# Nanobody design against SpoVG

## The starting interface

The target is the bacterial putative septation protein SpoVG, and the binder is a 122-residue nanobody. All structures and binding effects here are computed rather than measured, and they may be mistaken.

Target sequence: MEITEIRIHLRNEERLKAFATVTFDNTFVVHNMKIVNGNKGLIVCMPSRKIKDGTYKDIAHPITNEFRSKLENAVIKEYEKALKEQGSSAAAQKK

Starting nanobody: QVQLQESGGGLVQAGGSLRLSCAKSGRISYIYSVGWFRQAPGKEREFVAAISRSGFDTNYADSVKGRFTILRDKGMNTAYLQMNSLEPEDTAVYYCAAYGIDDDSTEYETFWGQGTQVTVSS

Numbering is sequential along each chain and follows no antibody scheme. In the starting model, CDR2, Ser33 of CDR1, and framework residues Phe37 and Phe47 gather around the target's stretch from Lys50 to Tyr56. CDR2 also reaches target Arg15, Leu16, Val36, Val44 and Cys45, while CDR1 and CDR3 together meet target Lys57, Asp58, His61 and Arg68.

Each variant is made from the incumbent, the best design so far, and compared with it. The starting design is the first incumbent.

## Contacts across the three CDRs

S33A removes the hydroxyl from a CDR1 serine that lies against target Tyr56 and hydrogen-bonds to its backbone. The binder bearing S33A is predicted to engage the target far less tightly than the incumbent does. No reliable pose emerges, but the edit is so small that the missing hydroxyl is the likely cause.

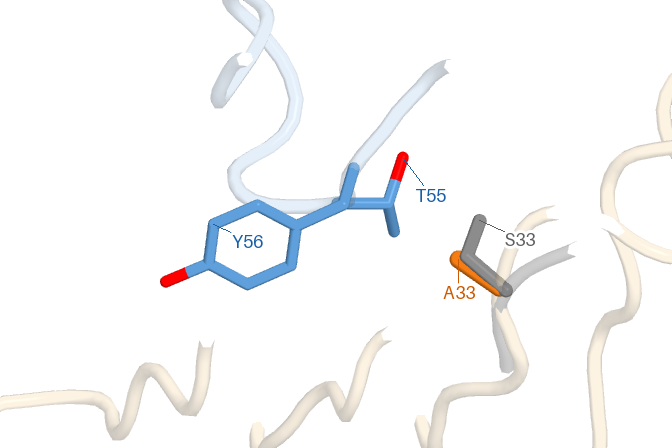
S33A laid onto the earlier pose beside target Thr55 and Tyr56, with the old side chain gray, the new one orange and target residues blue. Here and below, any dashes link polar atoms that lie close in one sampled model; the text counts only contacts that most of the models share.

Y108N replaces a CDR3 tyrosine that rests on target His61 and hydrogen-bonds to it. The edit weakens predicted binding, and the placement of the binder becomes uncertain. Asparagine can form hydrogen bonds, but probably lacks the reach and broad surface of the ring.

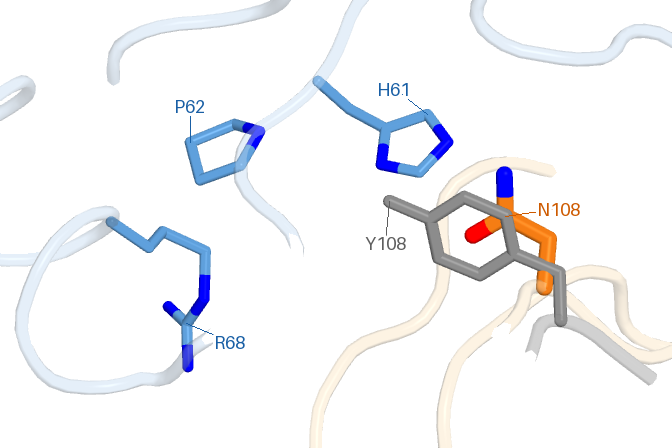
Y108N with target His61, Pro62 and Arg68.

R53W changes a CDR2 arginine that donates a hydrogen bond to the backbone of target Val44. Due to R53W, the modelled interaction is severely undermined, with no dependable pose. A rigid indole may be unable to follow the path that the flexible, charged arginine takes to the target strand.

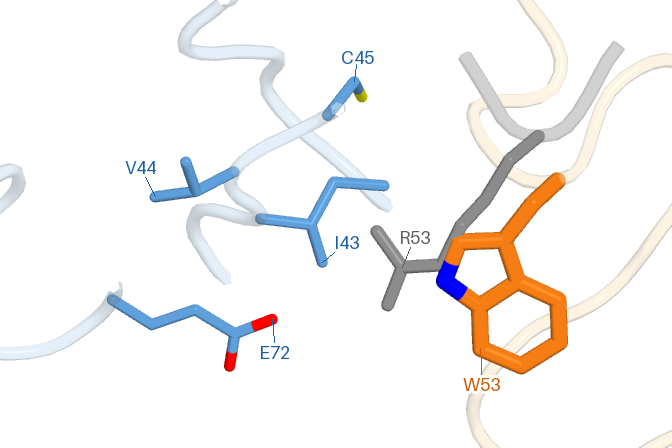
R53W with target Ile43, Val44, Cys45 and Glu72.

S33L puts a larger, nonpolar side chain in place of the serine bonded to target Tyr56. In simulations of the complex, this variant binds far less favorably than the incumbent and has no well-defined pose. Both alanine and leucine lack the hydroxyl, which suggests that extra bulk cannot make up for the hydrogen bond.

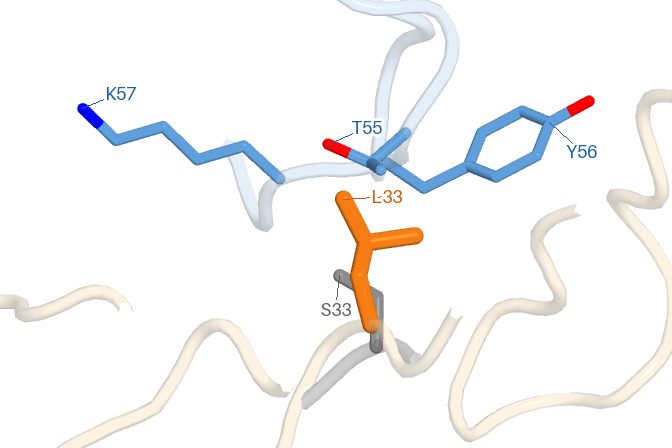
S33L laid onto the earlier pose beside target Thr55, Tyr56 and Lys57.

Y99L replaces a CDR3 tyrosine that lies along target Lys57 and hydrogen-bonds to it. Predicted binding by this variant trails that of the incumbent. Its pose is uncertain, but a purely hydrocarbon side chain plausibly suits this polar part of the target poorly.

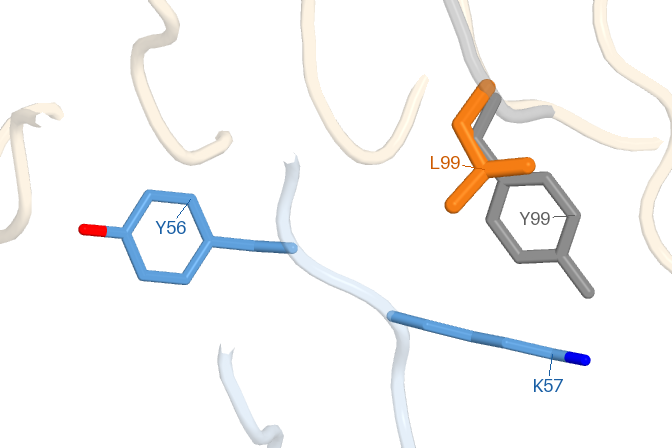
Y99L with target Tyr56 and Lys57.

S33G and Y108K together remove the serine side chain at target Tyr56 and exchange the ring at target His61 for a positive charge. Applied to the incumbent, the pair strongly disfavors modelled binding and leaves no trustworthy pose. Both positions have already proved sensitive on their own, so either edit could be responsible.

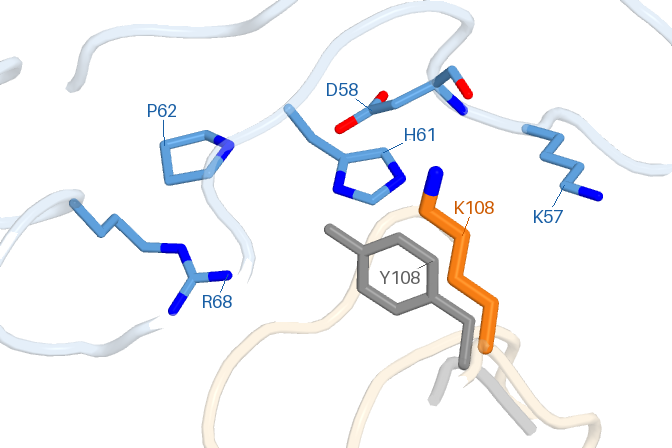
Y108K laid onto the earlier pose beside target Lys57, Asp58, His61, Pro62 and Arg68.

## The CDR2 face

N59A shortens a CDR2 asparagine that touches target Lys50 and Tyr56 and hydrogen-bonds to the backbone of target Gly54. The binder bearing N59A is expected to hold the target much less tightly than the incumbent does. Its position is unresolved, but alanine has no amide and little surface, so it probably gives up both the bond and the packing.

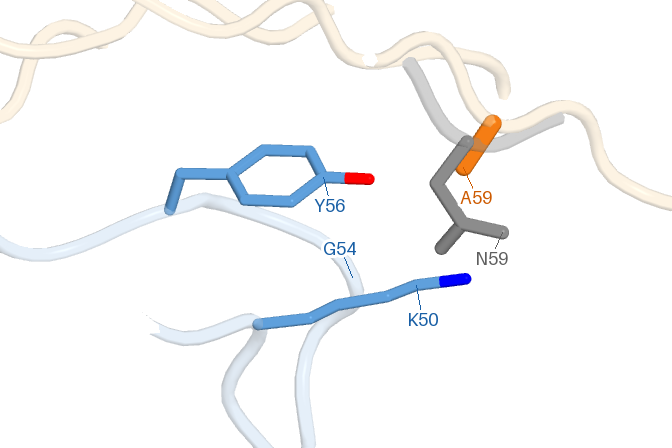
N59A with target Lys50, Gly54 and Tyr56.

N59L puts a nonpolar residue of similar size at the same site, alongside I101L, which changes a CDR3 isoleucine that only grazes target Arg68. The pair sharply weakens predicted binding, and no convincing pose is found. The effects cannot be separated, though the result fits the idea that position 59 needs its amide as well as its volume.

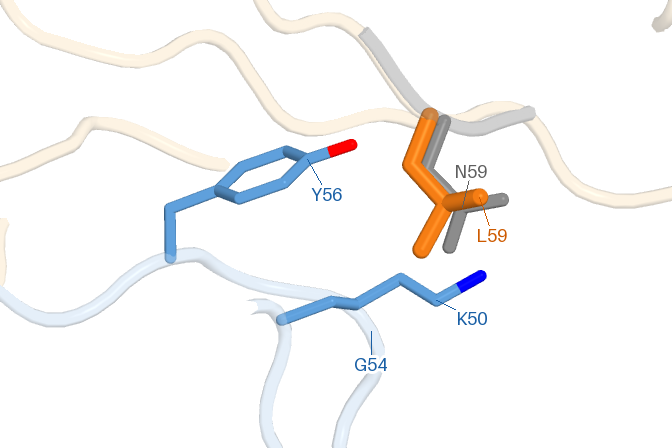
N59L laid onto the earlier pose beside target Lys50, Gly54 and Tyr56.

F56L replaces the CDR2 phenylalanine that sits against target Arg15, Leu16 and Val36. Due to F56L, the modelled interaction is reinforced, and this variant becomes the incumbent. Leu56 still meets target Arg15 and Leu16, and now touches Lys34 in place of Val36. A compact hydrophobic side chain may fit better than a flat ring between the target's leucine and the hydrocarbon stems of its basic residues.

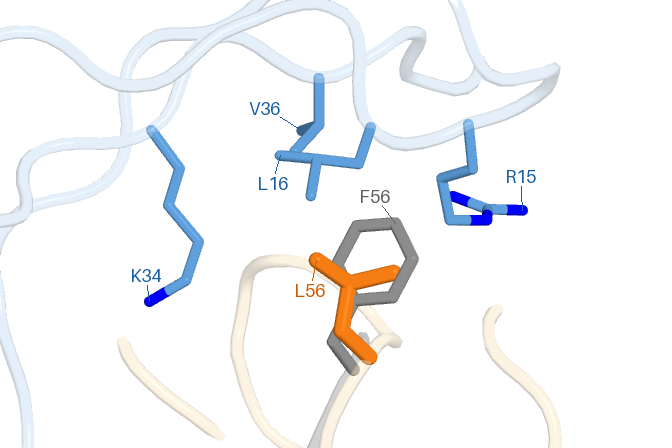
F56L with target Arg15, Leu16, Lys34 and Val36.

T58V swaps a hydroxyl for a methyl on a CDR2 residue whose backbone hydrogen-bonds to target Tyr56. In simulations, the variant binds much less favorably than the incumbent and lacks a settled pose. Valine retains the same backbone groups, so the contacts do not explain the loss. The threonine hydroxyl may help hold CDR2 in shape.

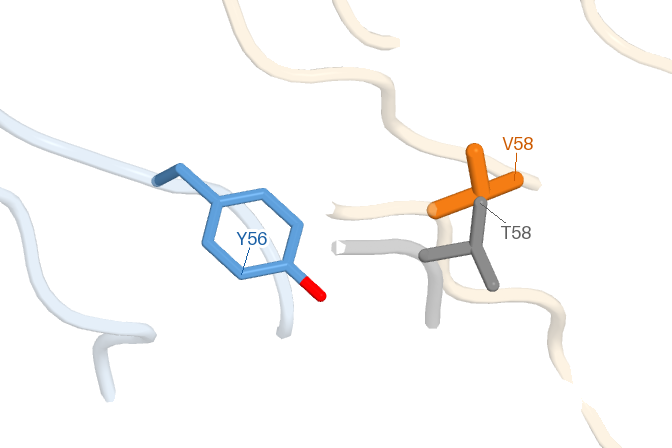
T58V with target Tyr56.

S54G removes a CDR2 side chain that touches target Cys45, while L56Y puts a phenol where leucine meets target Arg15, Leu16 and Lys34. Computed binding by this variant falls far behind that of the incumbent, with no reliable pose. Glycine could loosen the loop, or tyrosine could be too long and polar for the patch, but neither edit is tested alone.

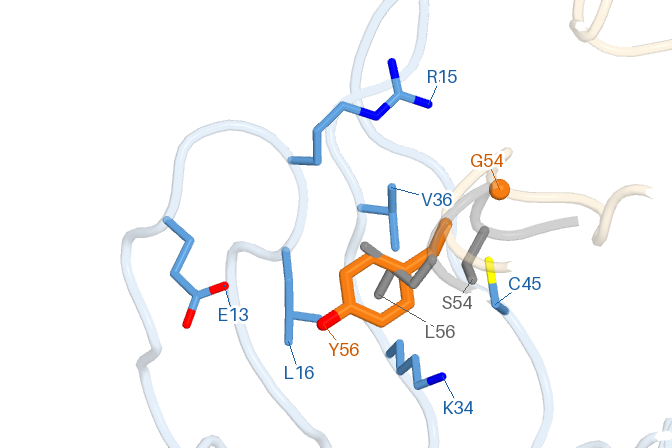
L56Y and S54G with target Glu13, Arg15, Leu16, Lys34, Val36 and Cys45.

L56T gives that same leucine site a shorter, partly polar side chain. Applied to the incumbent, it is predicted to disfavor binding heavily, and the pose becomes uncertain. Threonine probably offers too little nonpolar surface to cover target Leu16, which both phenylalanine and leucine reach.

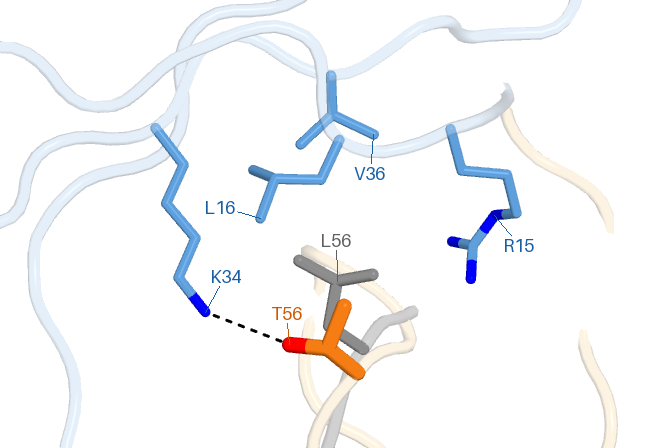
L56T with target Arg15, Leu16, Lys34 and Val36.

## The CDR3 loop

D104S removes a negative charge from a CDR3 position that has no persistent contact with the target. The binder bearing D104S is predicted to engage the target about as tightly as the incumbent does, and the edit is not kept. Ser104 finds no lasting partner either, so this side chain appears to matter little in this design.

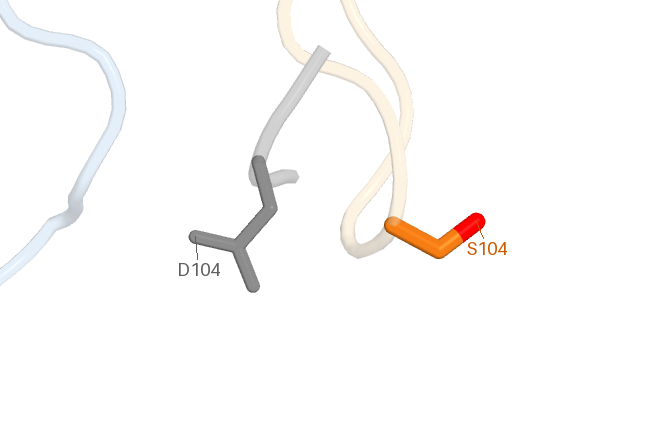
D104S, with the old binder laid onto the new pose and no target residue close enough to be drawn.

Y99K and I101Q put a charge and an amide into CDR3. In the incumbent, Tyr99 no longer makes a consistent target contact, and Ile101 rests on target His61. The pair strengthens predicted binding, and both edits are carried forward.

Lys99 forms a salt bridge with target Asp53, and both touches and hydrogen-bonds to target Thr55. Gln101 hydrogen-bonds to target Arg68 and the backbone of target Ile63, while binder Tyr32 gains contact with target Tyr56 and Lys57. Long polar side chains seem to find partners here that leucine at either position could not bond with, although the gain cannot be assigned to one edit.

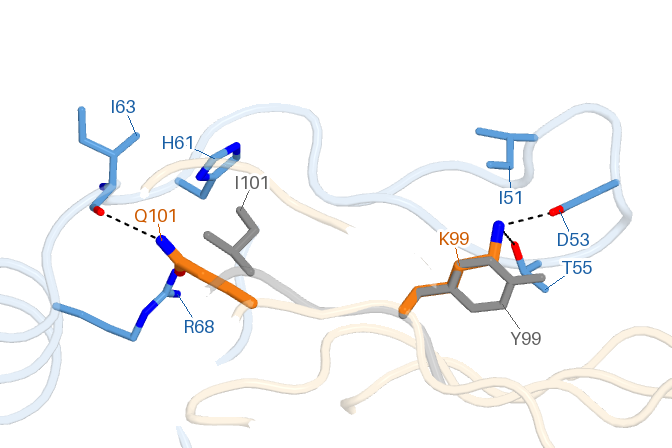
Y99K and I101Q with target Ile51, Asp53, Thr55, His61, Ile63 and Arg68.

## CDR2 and the surrounding rim

S52T adds a methyl to a CDR2 serine lying against target Tyr56. Due to S52T, the predicted interaction is undermined. Thr52 keeps that contact and binder Phe47 gains one with target Thr55, but binder Tyr32 leaves target Tyr56, and binder Tyr108 loses a hydrogen bond to target Asp58. The added branch may nudge a closely fitted surface out of alignment.

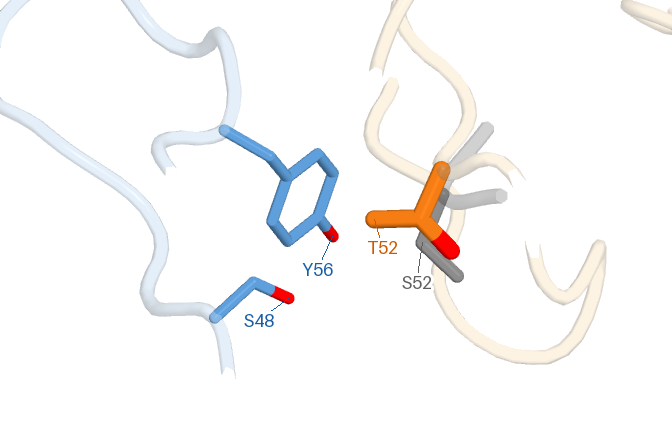
S52T with target Ser48 and Tyr56.

S54N enlarges the serine touching target Cys45. It comes with Y108K, which replaces a tyrosine that now hydrogen-bonds to target Asp58, His61 and Arg68 and lies against the first two. In simulations, this variant binds far less favorably than the incumbent.

Asn54 still touches target Cys45, but Lys108 has no stable partner. Binder Tyr30 picks up target Asp58, while the hydrogen bonds from binder Lys99 to target Thr55 and from binder Gln101 to target Arg68 disappear. Losing the tyrosine is the likelier cause, given Y108N, but a contribution from S54N cannot be excluded.

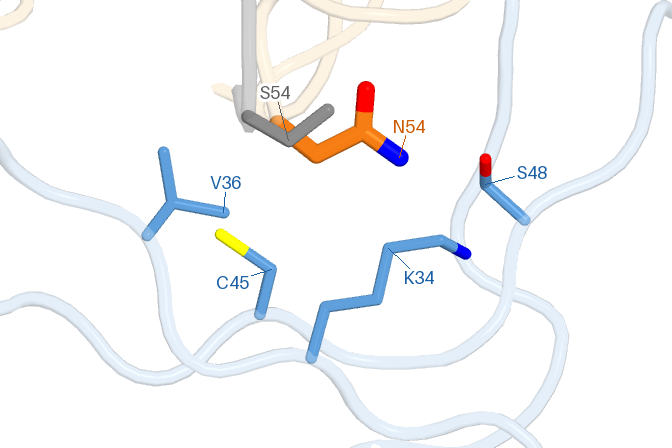
S54N with target Lys34, Val36, Cys45 and Ser48.

L56S places a small polar residue where the incumbent's leucine contacts target Leu16 and Lys34. Predicted binding by this variant lags far behind that of the incumbent, and no clear pose emerges. As with threonine, the likely problem is too little hydrophobic surface for this patch.

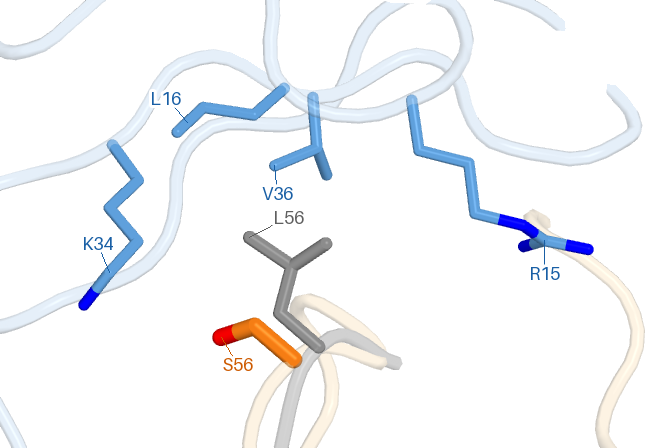
L56S laid onto the earlier pose beside target Arg15, Leu16, Lys34 and Val36.

S29L replaces a CDR1 serine that just brushes target Asn65, in a helix. Applied to the incumbent, S29L favors modelled binding and is kept.

Leu29 itself makes no lasting target contact. Elsewhere, binder Asp103 settles against target Asn65 and hydrogen-bonds to its backbone, and binder Gln101 bonds to target His61 instead of Arg68. Binder Lys74 leaves target Asn39, and binder Lys99 loses its hydrogen bond to target Thr55. The benefit may come from a shift in the loops, but these contacts do not establish a cause.

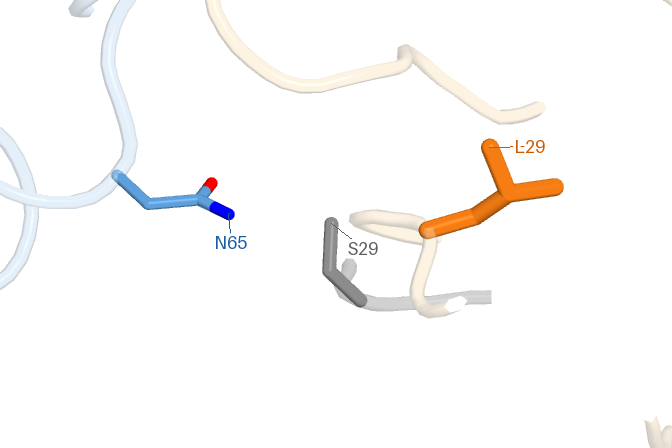
S29L with target Asn65.

## The resulting interface

The best design overall carries S29L, F56L, Y99K and I101Q. It is predicted to bind far better than the starting design, with moderate confidence in the modelled interface.

Final nanobody: QVQLQESGGGLVQAGGSLRLSCAKSGRILYIYSVGWFRQAPGKEREFVAAISRSGLDTNYADSVKGRFTILRDKGMNTAYLQMNSLEPEDTAVYYCAAKGQDDDSTEYETFWGQGTQVTVSS

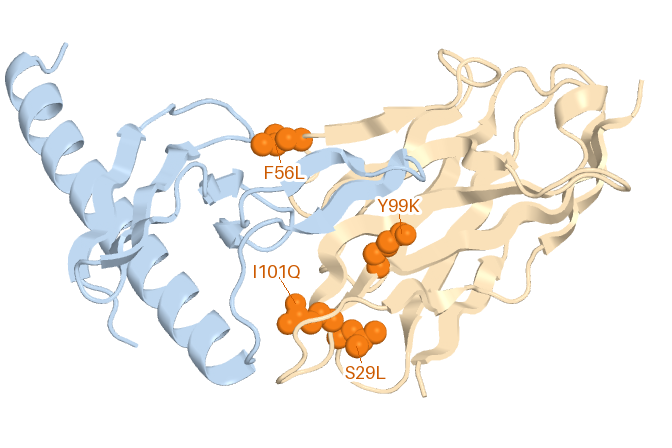
The whole final complex, with the target pale blue, the binder pale orange and side chains that differ from the start as orange spheres.

## What the target wants

The predictions favor a close, polar fit around target Gly54 to Tyr56. On the binder, that means serine at 33 and asparagine at 59 to bond with the target backbone, an unbranched serine at 52, and threonine at 58. They also favor keeping binder Arg53 over tryptophan and Tyr108 over asparagine, although in the final model Arg53 has no steady contact and Tyr108 rests on target Lys57.

At the patch around target Leu16, they favor a medium-sized hydrophobic residue at binder position 56, with leucine ahead of phenylalanine. In CDR3, they favor lysine at 99, facing target Asp53, together with glutamine at 101, near target His61. Leucine at binder position 29 appears to help indirectly.

The models argue against removing the polar groups at binder positions 33, 58 and 59, adding a branch at 52, placing leucine at 99, or putting a small polar residue at 56.